Designing a minibinder against the ribonuclease P protein component

The target was the ribonuclease P protein component from the Cyanobacteriota/Melainabacteria group.

Target sequence: MVLEREIKAKAVVRFWRREEKREESVLLPKPERLSKASEIKATLKTRQYFSSTPLLSLVARDNARACSRLVVVTPKKLGNACKRNRIRRVICAAYCEIRHKIAKNIDLVVFPERPADDPSLAKSRKELHNCLIRAKLLCNA

Starting binder: SLYEAFQRLAELMGEDSPEEFFLVFPNLFDNFLDEFDDDDDDDDETFIERLEDIVDEFMDEMEEKIEELES

Predicted starting complex, target first:
């Protein structure tokens, strides 16, 4: 009886933690999310900064805001909604680790190129960093 | 993949860099964006889902065109 309650409690905590981690790792703070259609469209048409690698491509422009903003656009060929959400989560985590190194405030659109089960997805932090270097968006000096 | 398709098209058209080819290959995004010329402020998730579909279609069209050129 006590063991069964303890197992049930642990399962509920694991479930709640899993749901909480999914929400936190998928969502940036609202001011850091690029979501308005007209602004995404303007970024893609302007294409002020652009870089492409086998793992991901990015398009960006300067913004006049207090912080940079991100949207991750996952082609439907990369998988179902669950798999694409995993890809978005990995890219968002990578962005959060390097966003302080971006020299200016930008609106950034990222197109992942690899499916969720591709082992190279683990290199997303390095590849996003390299793309930003090639686009000359990082503080190097 | 988008990168591989751009790289193959750049090679076929004599460009050395996929990034430079992507800068001069405007018609995909311009055609897509012409569907949204008006300020259509529908749900943000709806727009992003449509964008994901159109990128998917673009990748298919690029792969078909490359296969036609290589055949």
């Amino acid at each position: 009886m006590v063991l069964e309650r303890e197992i049930k409690a642990k399962a509920v905590v694991r479930f709640w933690r899993r749901e909480e981690k999914r929400e936190e790792s998928v969502l940036l703070p609202k001011p850091e999310r690029l979501s308005k259609a007209s602004e995404i469209k303007a970024t893609l048409k302007t294409r002020q900064y652009f870089s492409s690698t086998p793992l991901l491509s990015l398009v960006a422009r300067d913004n006049a805001r207090a912080c940079s903003r991100l949207v991750v656009v996952t082609p439907k060929k990369l998988g179902n909604a669950c798999k694409r959400n995993r890809i978005r989560r990995v890219i968002c985590a990578a962005y959060c680790e390097i966003r302080h190194k971006i020299a200016k405030n930008i609106d950034l659109v990222v197109f992942p190129e690899r499916p969720a089960d591709d082992p190279s997805l683990a290199k997303s932090r390095k590849e996003l960093h390299n793309c930003l270097i090639r686009a000359k968006l990082l503080c190097n000096a | 993949s988008l990168y591989e398709a751009f790289q193959r098209l750049a090679e076929l058209m004599g460009e050395d860099s996929p990034e430079e080819f992507f800068l001069v290959f405007p018609n995909l995004f311009d055609n897509f964006l012409d569907e949204f010329d008006d300020d259509d402020d529908d749900d943000d998730e709806t727009f992003i889902e449509r964008l994901e579909d159109i990128v998917d279609e673009f990748m298919d069209e690029m792969e078909e065109k490359i296969e036609e050129l290589e055949s």

All structures and binding outcomes described here were computed predictions, not measurements.

The first mutant was Pro18Val + Leu33Val + Glu52Lys + Asp56Leu. The starting binder had no reliable placement on the target, so the old residues had no contacts to assign. The mutant ranked lower and was also unplaced. Removing negative charge may suit this lysine- and arginine-rich target poorly.

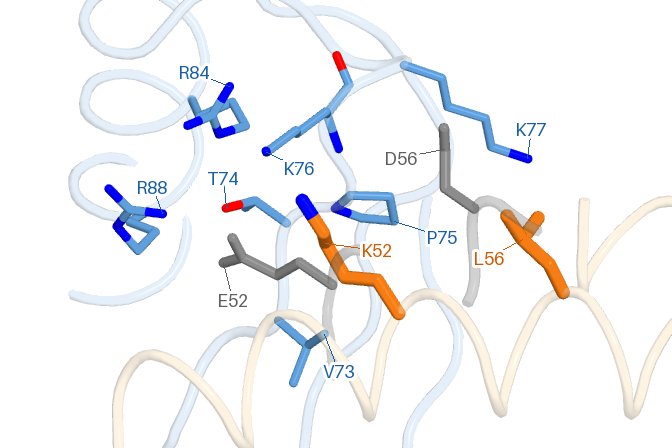
Glu52Lys and Asp56Leu near target Lys76, Lys77, Arg84 and Arg88, with old side chains gray, new ones orange and target residues blue. Each close-up shows one of several predicted models, with close polar atoms joined by dashes; the description keeps to bonds found in a majority of the models.

Leu2Phe + Glu4Phe + Leu51Ile put aromatic rings on the first helix and reshaped a side chain on the fourth. The ranking hardly moved, and the added greasy surface produced no dependable pose.

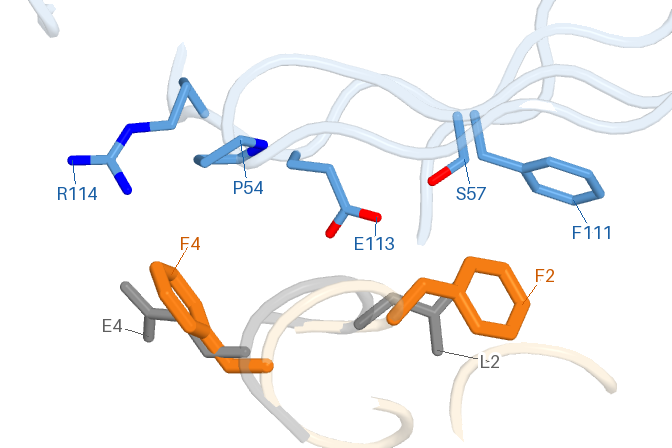
Leu2Phe and Glu4Phe near target Phe111, Glu113 and Arg114.

Glu19Tyr + Asp39Ser + Asp60Ser replaced acids in the second helix, a loop and the fourth helix. This mutant came out about level with the start, still without a clear placement. Not every loss of negative charge carried a cost.

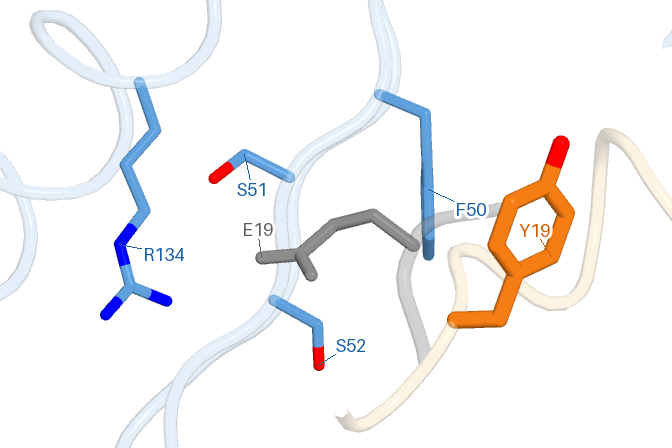
Glu19Tyr near target Phe50, Ser52 and Arg134.

Tyr3Leu + Glu4Ser + Leu51Met + Glu52Thr altered the first and fourth helices. It came out behind in the prediction, with no trustworthy pose to explain why. The start remained the working design.

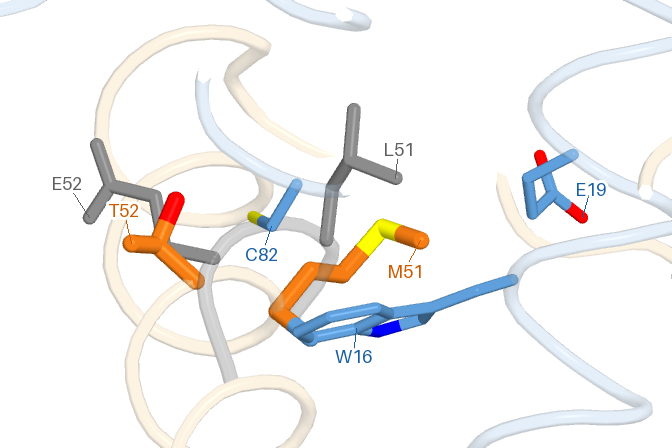
Glu52Thr and Leu51Met near target Trp16, Glu19 and Cys82, with the old binder overlaid on the new pose.

Leu2Met + Pro26Ser + Phe47Thr changed the first, third and fourth helices of the unplaced binder. It ranked higher and became the working design, now with a defined pose. Met2 lay against target Phe111 and hydrogen-bonded through its backbone to target Glu113, Ser26 grazed target Arg47, and Thr47 rested on target Ala37. Removing a helical proline or a bulky ring may have let the binder settle, but no mutation was tested alone.

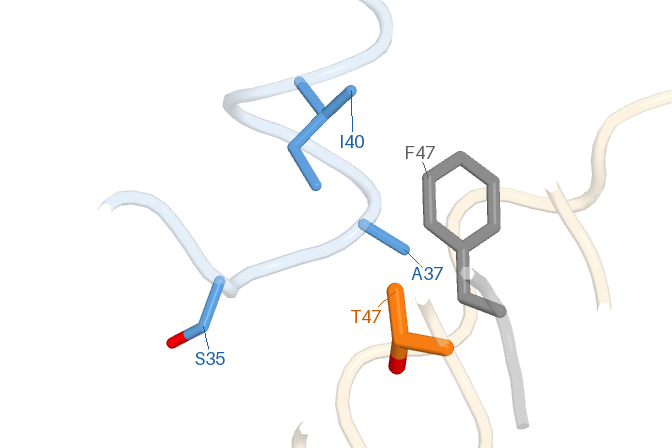
Phe47Thr near target Ser35, Ala37 and Ile40.

Next came Tyr3Arg + Asp34Gln + Leu51Asp + Glu63Asp. Tyr3 had covered target Ser52, Thr53, Pro54 and Glu113, and Leu51 had touched target Leu44 and Val73. Asp34 and Glu63 had formed salt bridges with target Lys45 and Lys77, respectively. Predicted affinity fell sharply, and the pose became uncertain. Forcing a charge against hydrophobic side chains at binder position 51 was one plausible cause.

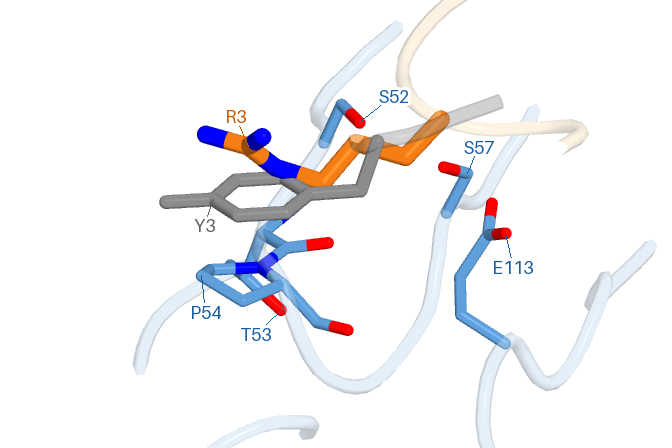
Tyr3Arg near target Ser52, Thr53, Pro54 and Glu113.

In Phe29Asp + Leu33Gln + Glu52Asp, the old Phe29 and Leu33 had both leaned on target Leu44. Glu52 had hydrogen-bonded to target Thr74 and paired with target Arg84 and Arg88. The mutant ranked far lower and had no reliable placement. Polar replacements probably covered the target leucine poorly, while the shorter acid may have struggled to reach its partners.

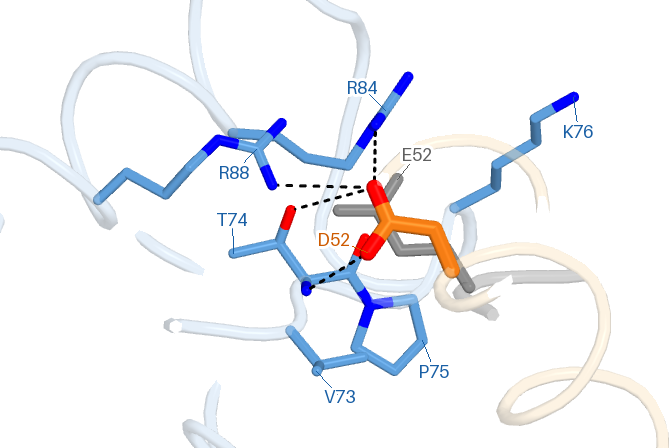
Glu52Asp near target Thr74, Arg84 and Arg88.

Asp37Ser + Leu51Phe changed a loop residue that brushed target Ala37 and the leucine against target Leu44 and Val73. Predicted affinity was essentially unchanged, and the working design stayed. Ser37 made no lasting contact, while Phe51 kept the leucine's partners and added target Ala37, Ile40 and Lys41. The patch seemed to accept a larger hydrophobic group, although contacts slipped elsewhere, including those of binder Tyr3 with target Glu113.

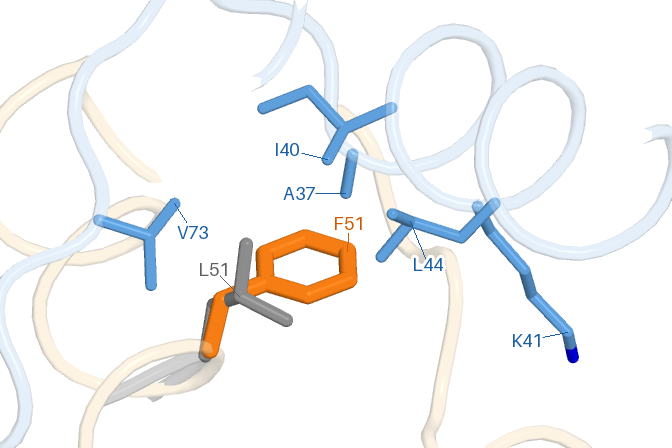
Leu51Phe near target Ile40, Leu44 and Val73.

Tyr3Leu + Leu33Trp replaced the ring spanning target Ser52 to Pro54 and the leucine on target Leu44 and Lys45. The pair was expected to hurt binding. Leu3 reached only target Ser52, Trp33 lost target Lys45, and binder Glu52 parted from target Arg84. Hydrophobic character apparently could not substitute for fit.

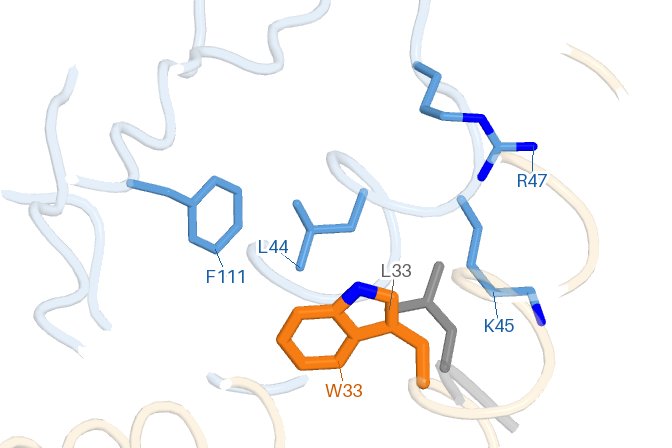
Leu33Trp near target Leu44, Lys45 and Arg47.

Before Phe36Gln + Glu63Gln, the phenylalanine had nestled against target Ala37, Ile40 and Lys41, and the glutamate had paired with target Lys77. The mutations were predicted to destabilize the complex. Neither glutamine held a steady contact, and binder Leu33 left target Leu44. Losing either the loop's hydrophobic anchor or the salt bridge could have been responsible.

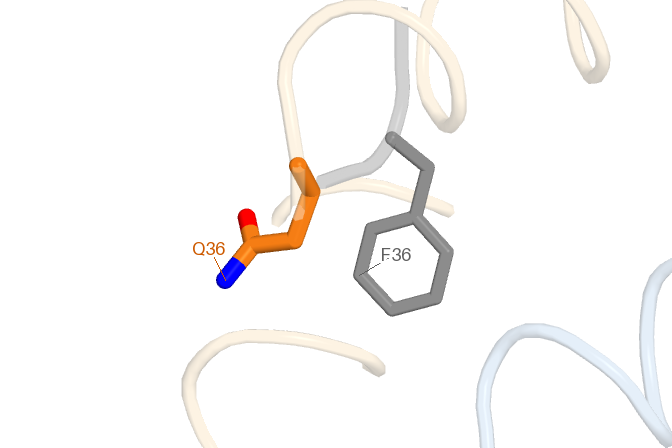
Phe36Gln, with the old binder overlaid on the new pose and no target residue near enough to draw.

Ala5Asn + Phe36Leu changed that same loop residue and an alanine with no regular partner. The mutant ranked about the same and was not kept. Asn5 stayed free, while Leu36 retained target Ala37 and a backbone hydrogen bond to target Lys41, suggesting that a ring was unnecessary here.

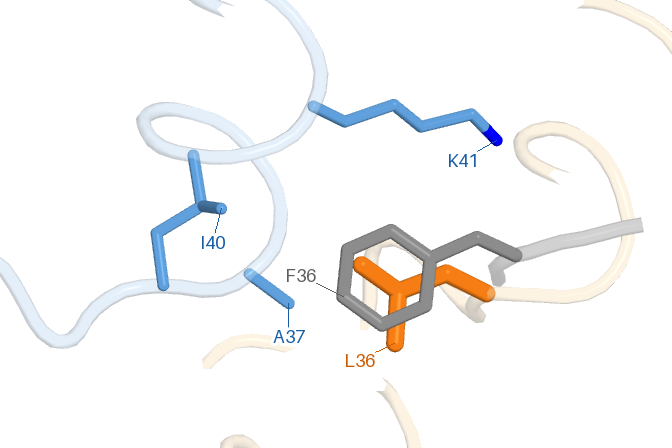
Phe36Leu near target Ala37, Ile40 and Lys41.

In Phe6Tyr + Met59Ile, the old phenylalanine had no steady contact, and the methionine had only skimmed target Lys77. Predicted affinity rose, and both mutations were carried forward. Tyr6 met target Phe50, and Ile59 sat on target Pro75. Either new contact could have helped by shielding a nonpolar ring from water.

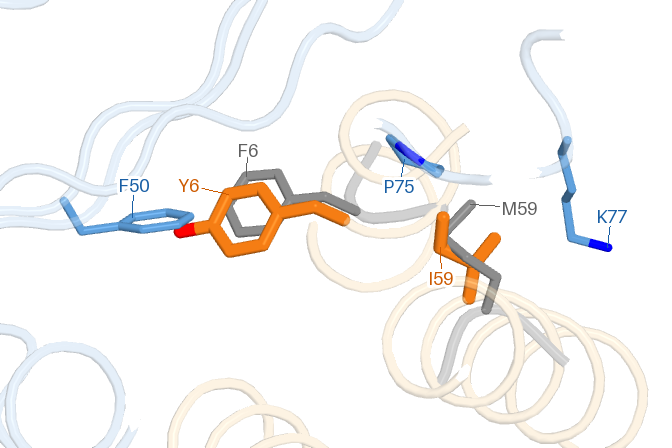
Met59Ile and Phe6Tyr near target Phe50, Pro75 and Lys77.

Phe29Glu + Leu51Glu + Glu52Val followed. Phe29 had touched target Leu44 and Arg47, Leu51 target Val73, and Glu52 target Thr74, Arg84 and Arg88. The mutant came out far behind in the prediction, with no dependable pose. The likely problem was reversed chemistry: acids at nonpolar patches, and a valine where the arginines had found a countercharge.

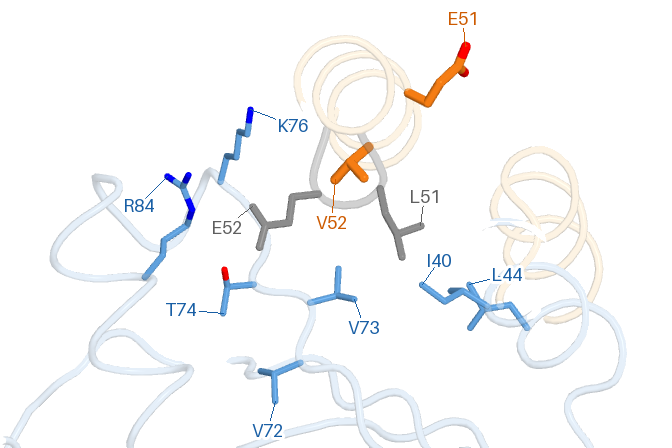
Glu52Val and Leu51Glu overlaid on the earlier pose, near target Leu44, Val73, Thr74 and Arg84.

Tyr3Glu + Asp44Tyr exchanged the ring over target Ser52 to Pro54 and an acid hydrogen-bonded to target Ser35. It ranked lower. Glu3 lost target Ser52, and Tyr44 touched target Ser35 without the hydrogen bond. That missing bond, or repulsion between binder Glu3 and target Glu113, may have contributed.

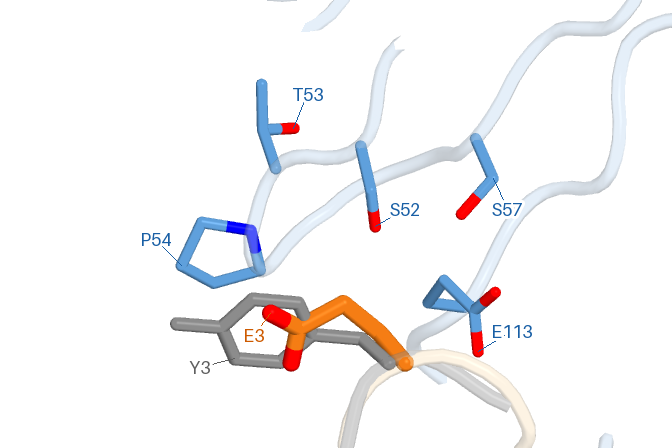
Tyr3Glu near target Ser52, Pro54 and Glu113.

The next mutant was Phe22Gln + Phe25His + Phe36Leu + Asp44Glu. Phe22 had lacked a steady partner, Phe25 had grazed target Phe50, Phe36 had rested on target Ala37, Ile40 and Lys41, and Asp44 had bonded to target Ser35. The set was predicted to stabilize the complex and entered the working design. Gln22 hydrogen-bonded to target Ser52, and Glu44 reached a salt bridge with target Arg33. His25 had no lasting contact, and Leu36 kept target Ala37 and Lys41. Binder Glu19 also engaged target Phe50 and Ser52, although binder Tyr6 and Phe29 lost contacts. Since Phe36Leu had appeared neutral earlier, the new polar interactions seemed the likelier explanation.

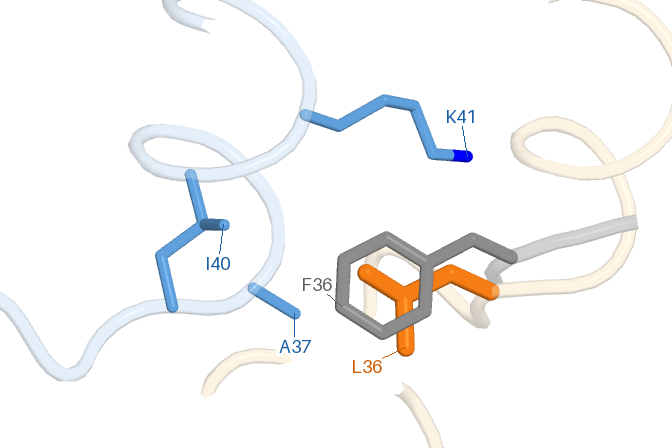
Phe36Leu beside target Ala37, Ile40 and Lys41.

Gln22Phe + Glu44Asp restored the earlier residues at the positions now bonded to target Ser52 and Arg33. Predicted affinity fell. Phe22 lay against target Arg47 and Phe50, and Asp44 bonded to target Ser35 again. These contacts apparently did not repay the lost hydrogen bond and salt bridge.

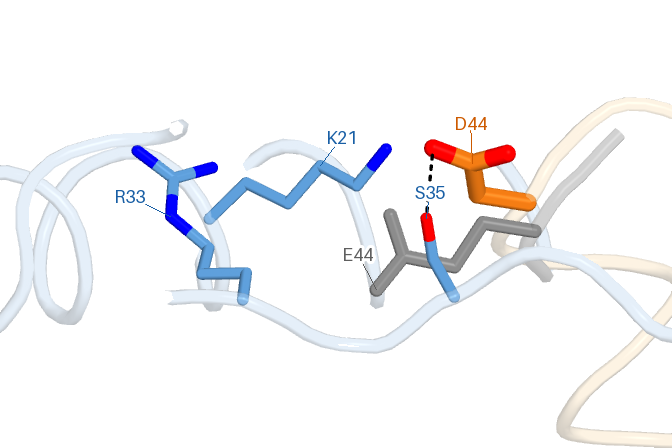
Glu44Asp near target Lys21, Arg33 and Ser35.

Gln22Phe + Val55Met paired the same swap opposite target Ser52 with a change to the valine on target Pro75. This combination was expected to hurt. Phe22 again traded its hydrogen bond for packing, and Met55 met target Phe111 instead of the proline. The repeated result pointed toward glutamine at binder position 22, without isolating it.

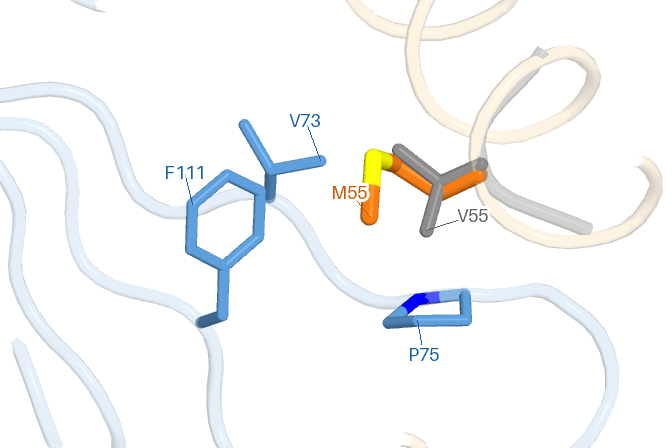
Val55Met near target Val73, Pro75 and Phe111.

In Ser1Gln + Ile48Leu + Glu52Asp + Glu61Ile, Ser1 had brushed target Glu113, Ile48 had touched target Val71, Glu52 had bridged target Arg84 and Arg88, and Glu61 had been free. The mutant ranked lower. Gln1 met target Lys77 and Glu113, Leu48 kept its predecessor's partner, and Ile61 found none. Asp52 held target Thr74 and Arg88 but lost Val73 and Arg84, probably because it was a carbon shorter. Binder Glu19 also lost its hold on target Phe50 and Ser52.

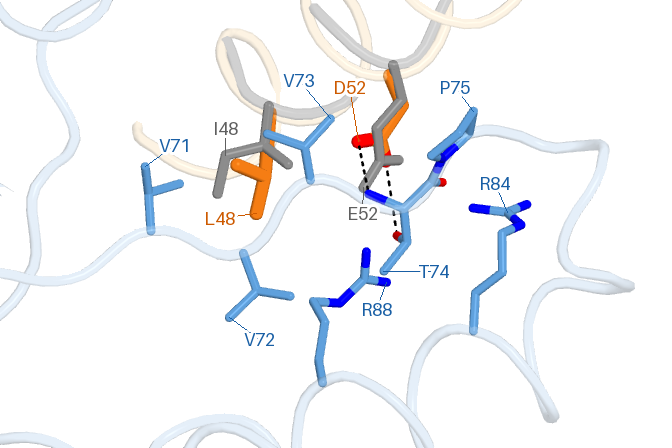
Glu52Asp and Ile48Leu near target Val71, Thr74, Arg84 and Arg88.

Gln22Thr + Asp37Tyr + Asp38Met + Leu51Glu changed residues that had contacted target Ser52, Ala37, Lys41 and Val73, respectively. Predicted affinity dropped steeply, and the binder could no longer be placed reliably. As in the other mutants with an acid at position 51, burying a charge was a likely cause, perhaps compounded by removing the salt bridge from binder Asp38.

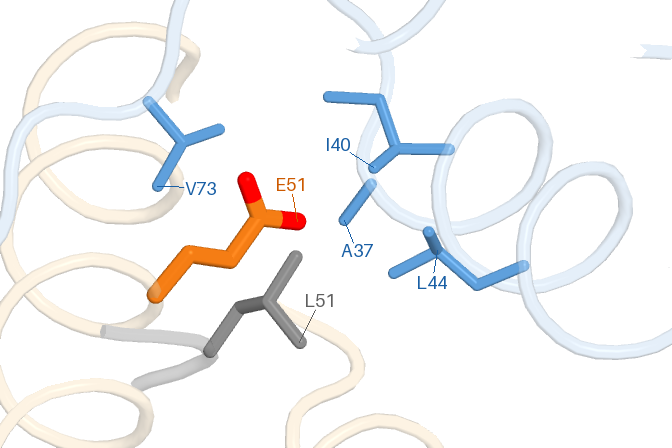
Leu51Glu near target Ile40, Leu44 and Val73.

The best design overall was therefore Leu2Met + Phe6Tyr + Phe22Gln + Phe25His + Pro26Ser + Phe36Leu + Asp44Glu + Phe47Thr + Met59Ile. It ranked far higher than the start and had a confidently predicted interface.

Final binder: SMYEAYQRLAELMGEDSPEEFQLVHSNLFDNFLDELDDDDDDDEETTIERLEDIVDEFIDEMEEKIEELES

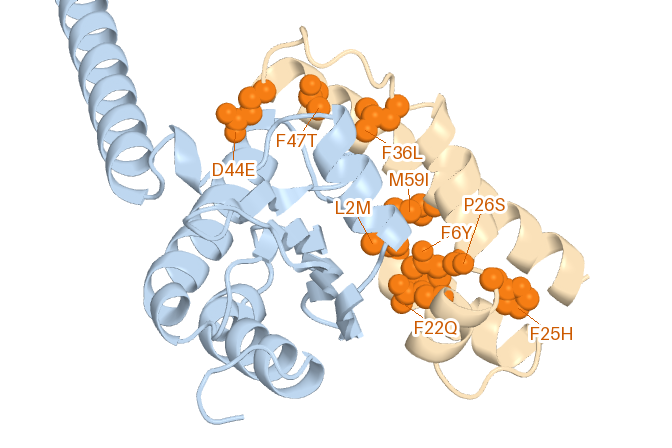
The final complex, with the target pale blue, the binder pale orange and side chains that differ from the start as orange spheres.

Against this target, the predictions favored acids facing its basic side chains. Binder Glu52 was central, long enough to join target Arg84 and Arg88 while bonding to Thr74. Binder Asp30, Asp34, Asp38 and Glu44 paired with target Arg47, Lys45, Lys41 and Arg33, respectively, and binder Asp53 and Asp60 with target Lys76 and Lys77. Around target Ser52, the preferred binder residues were Tyr3 for packing and Glu19 and Gln22 for hydrogen bonds.

Between these polar sites, the models favored hydrophobic binder residues: Met2 on target Phe111, Leu33 on target Leu44, leucine or phenylalanine at 36 and 51 against target Ala37 and Val73, and Val55 and Ile59 on target Pro75. They disfavored mutants with an acid at binder position 29 or 51 most strongly, and also those that shortened or neutralized Glu52, replaced Tyr3 or Leu33, or made position 36 polar. Because the mutations came in groups, each of these preferences remained an inference.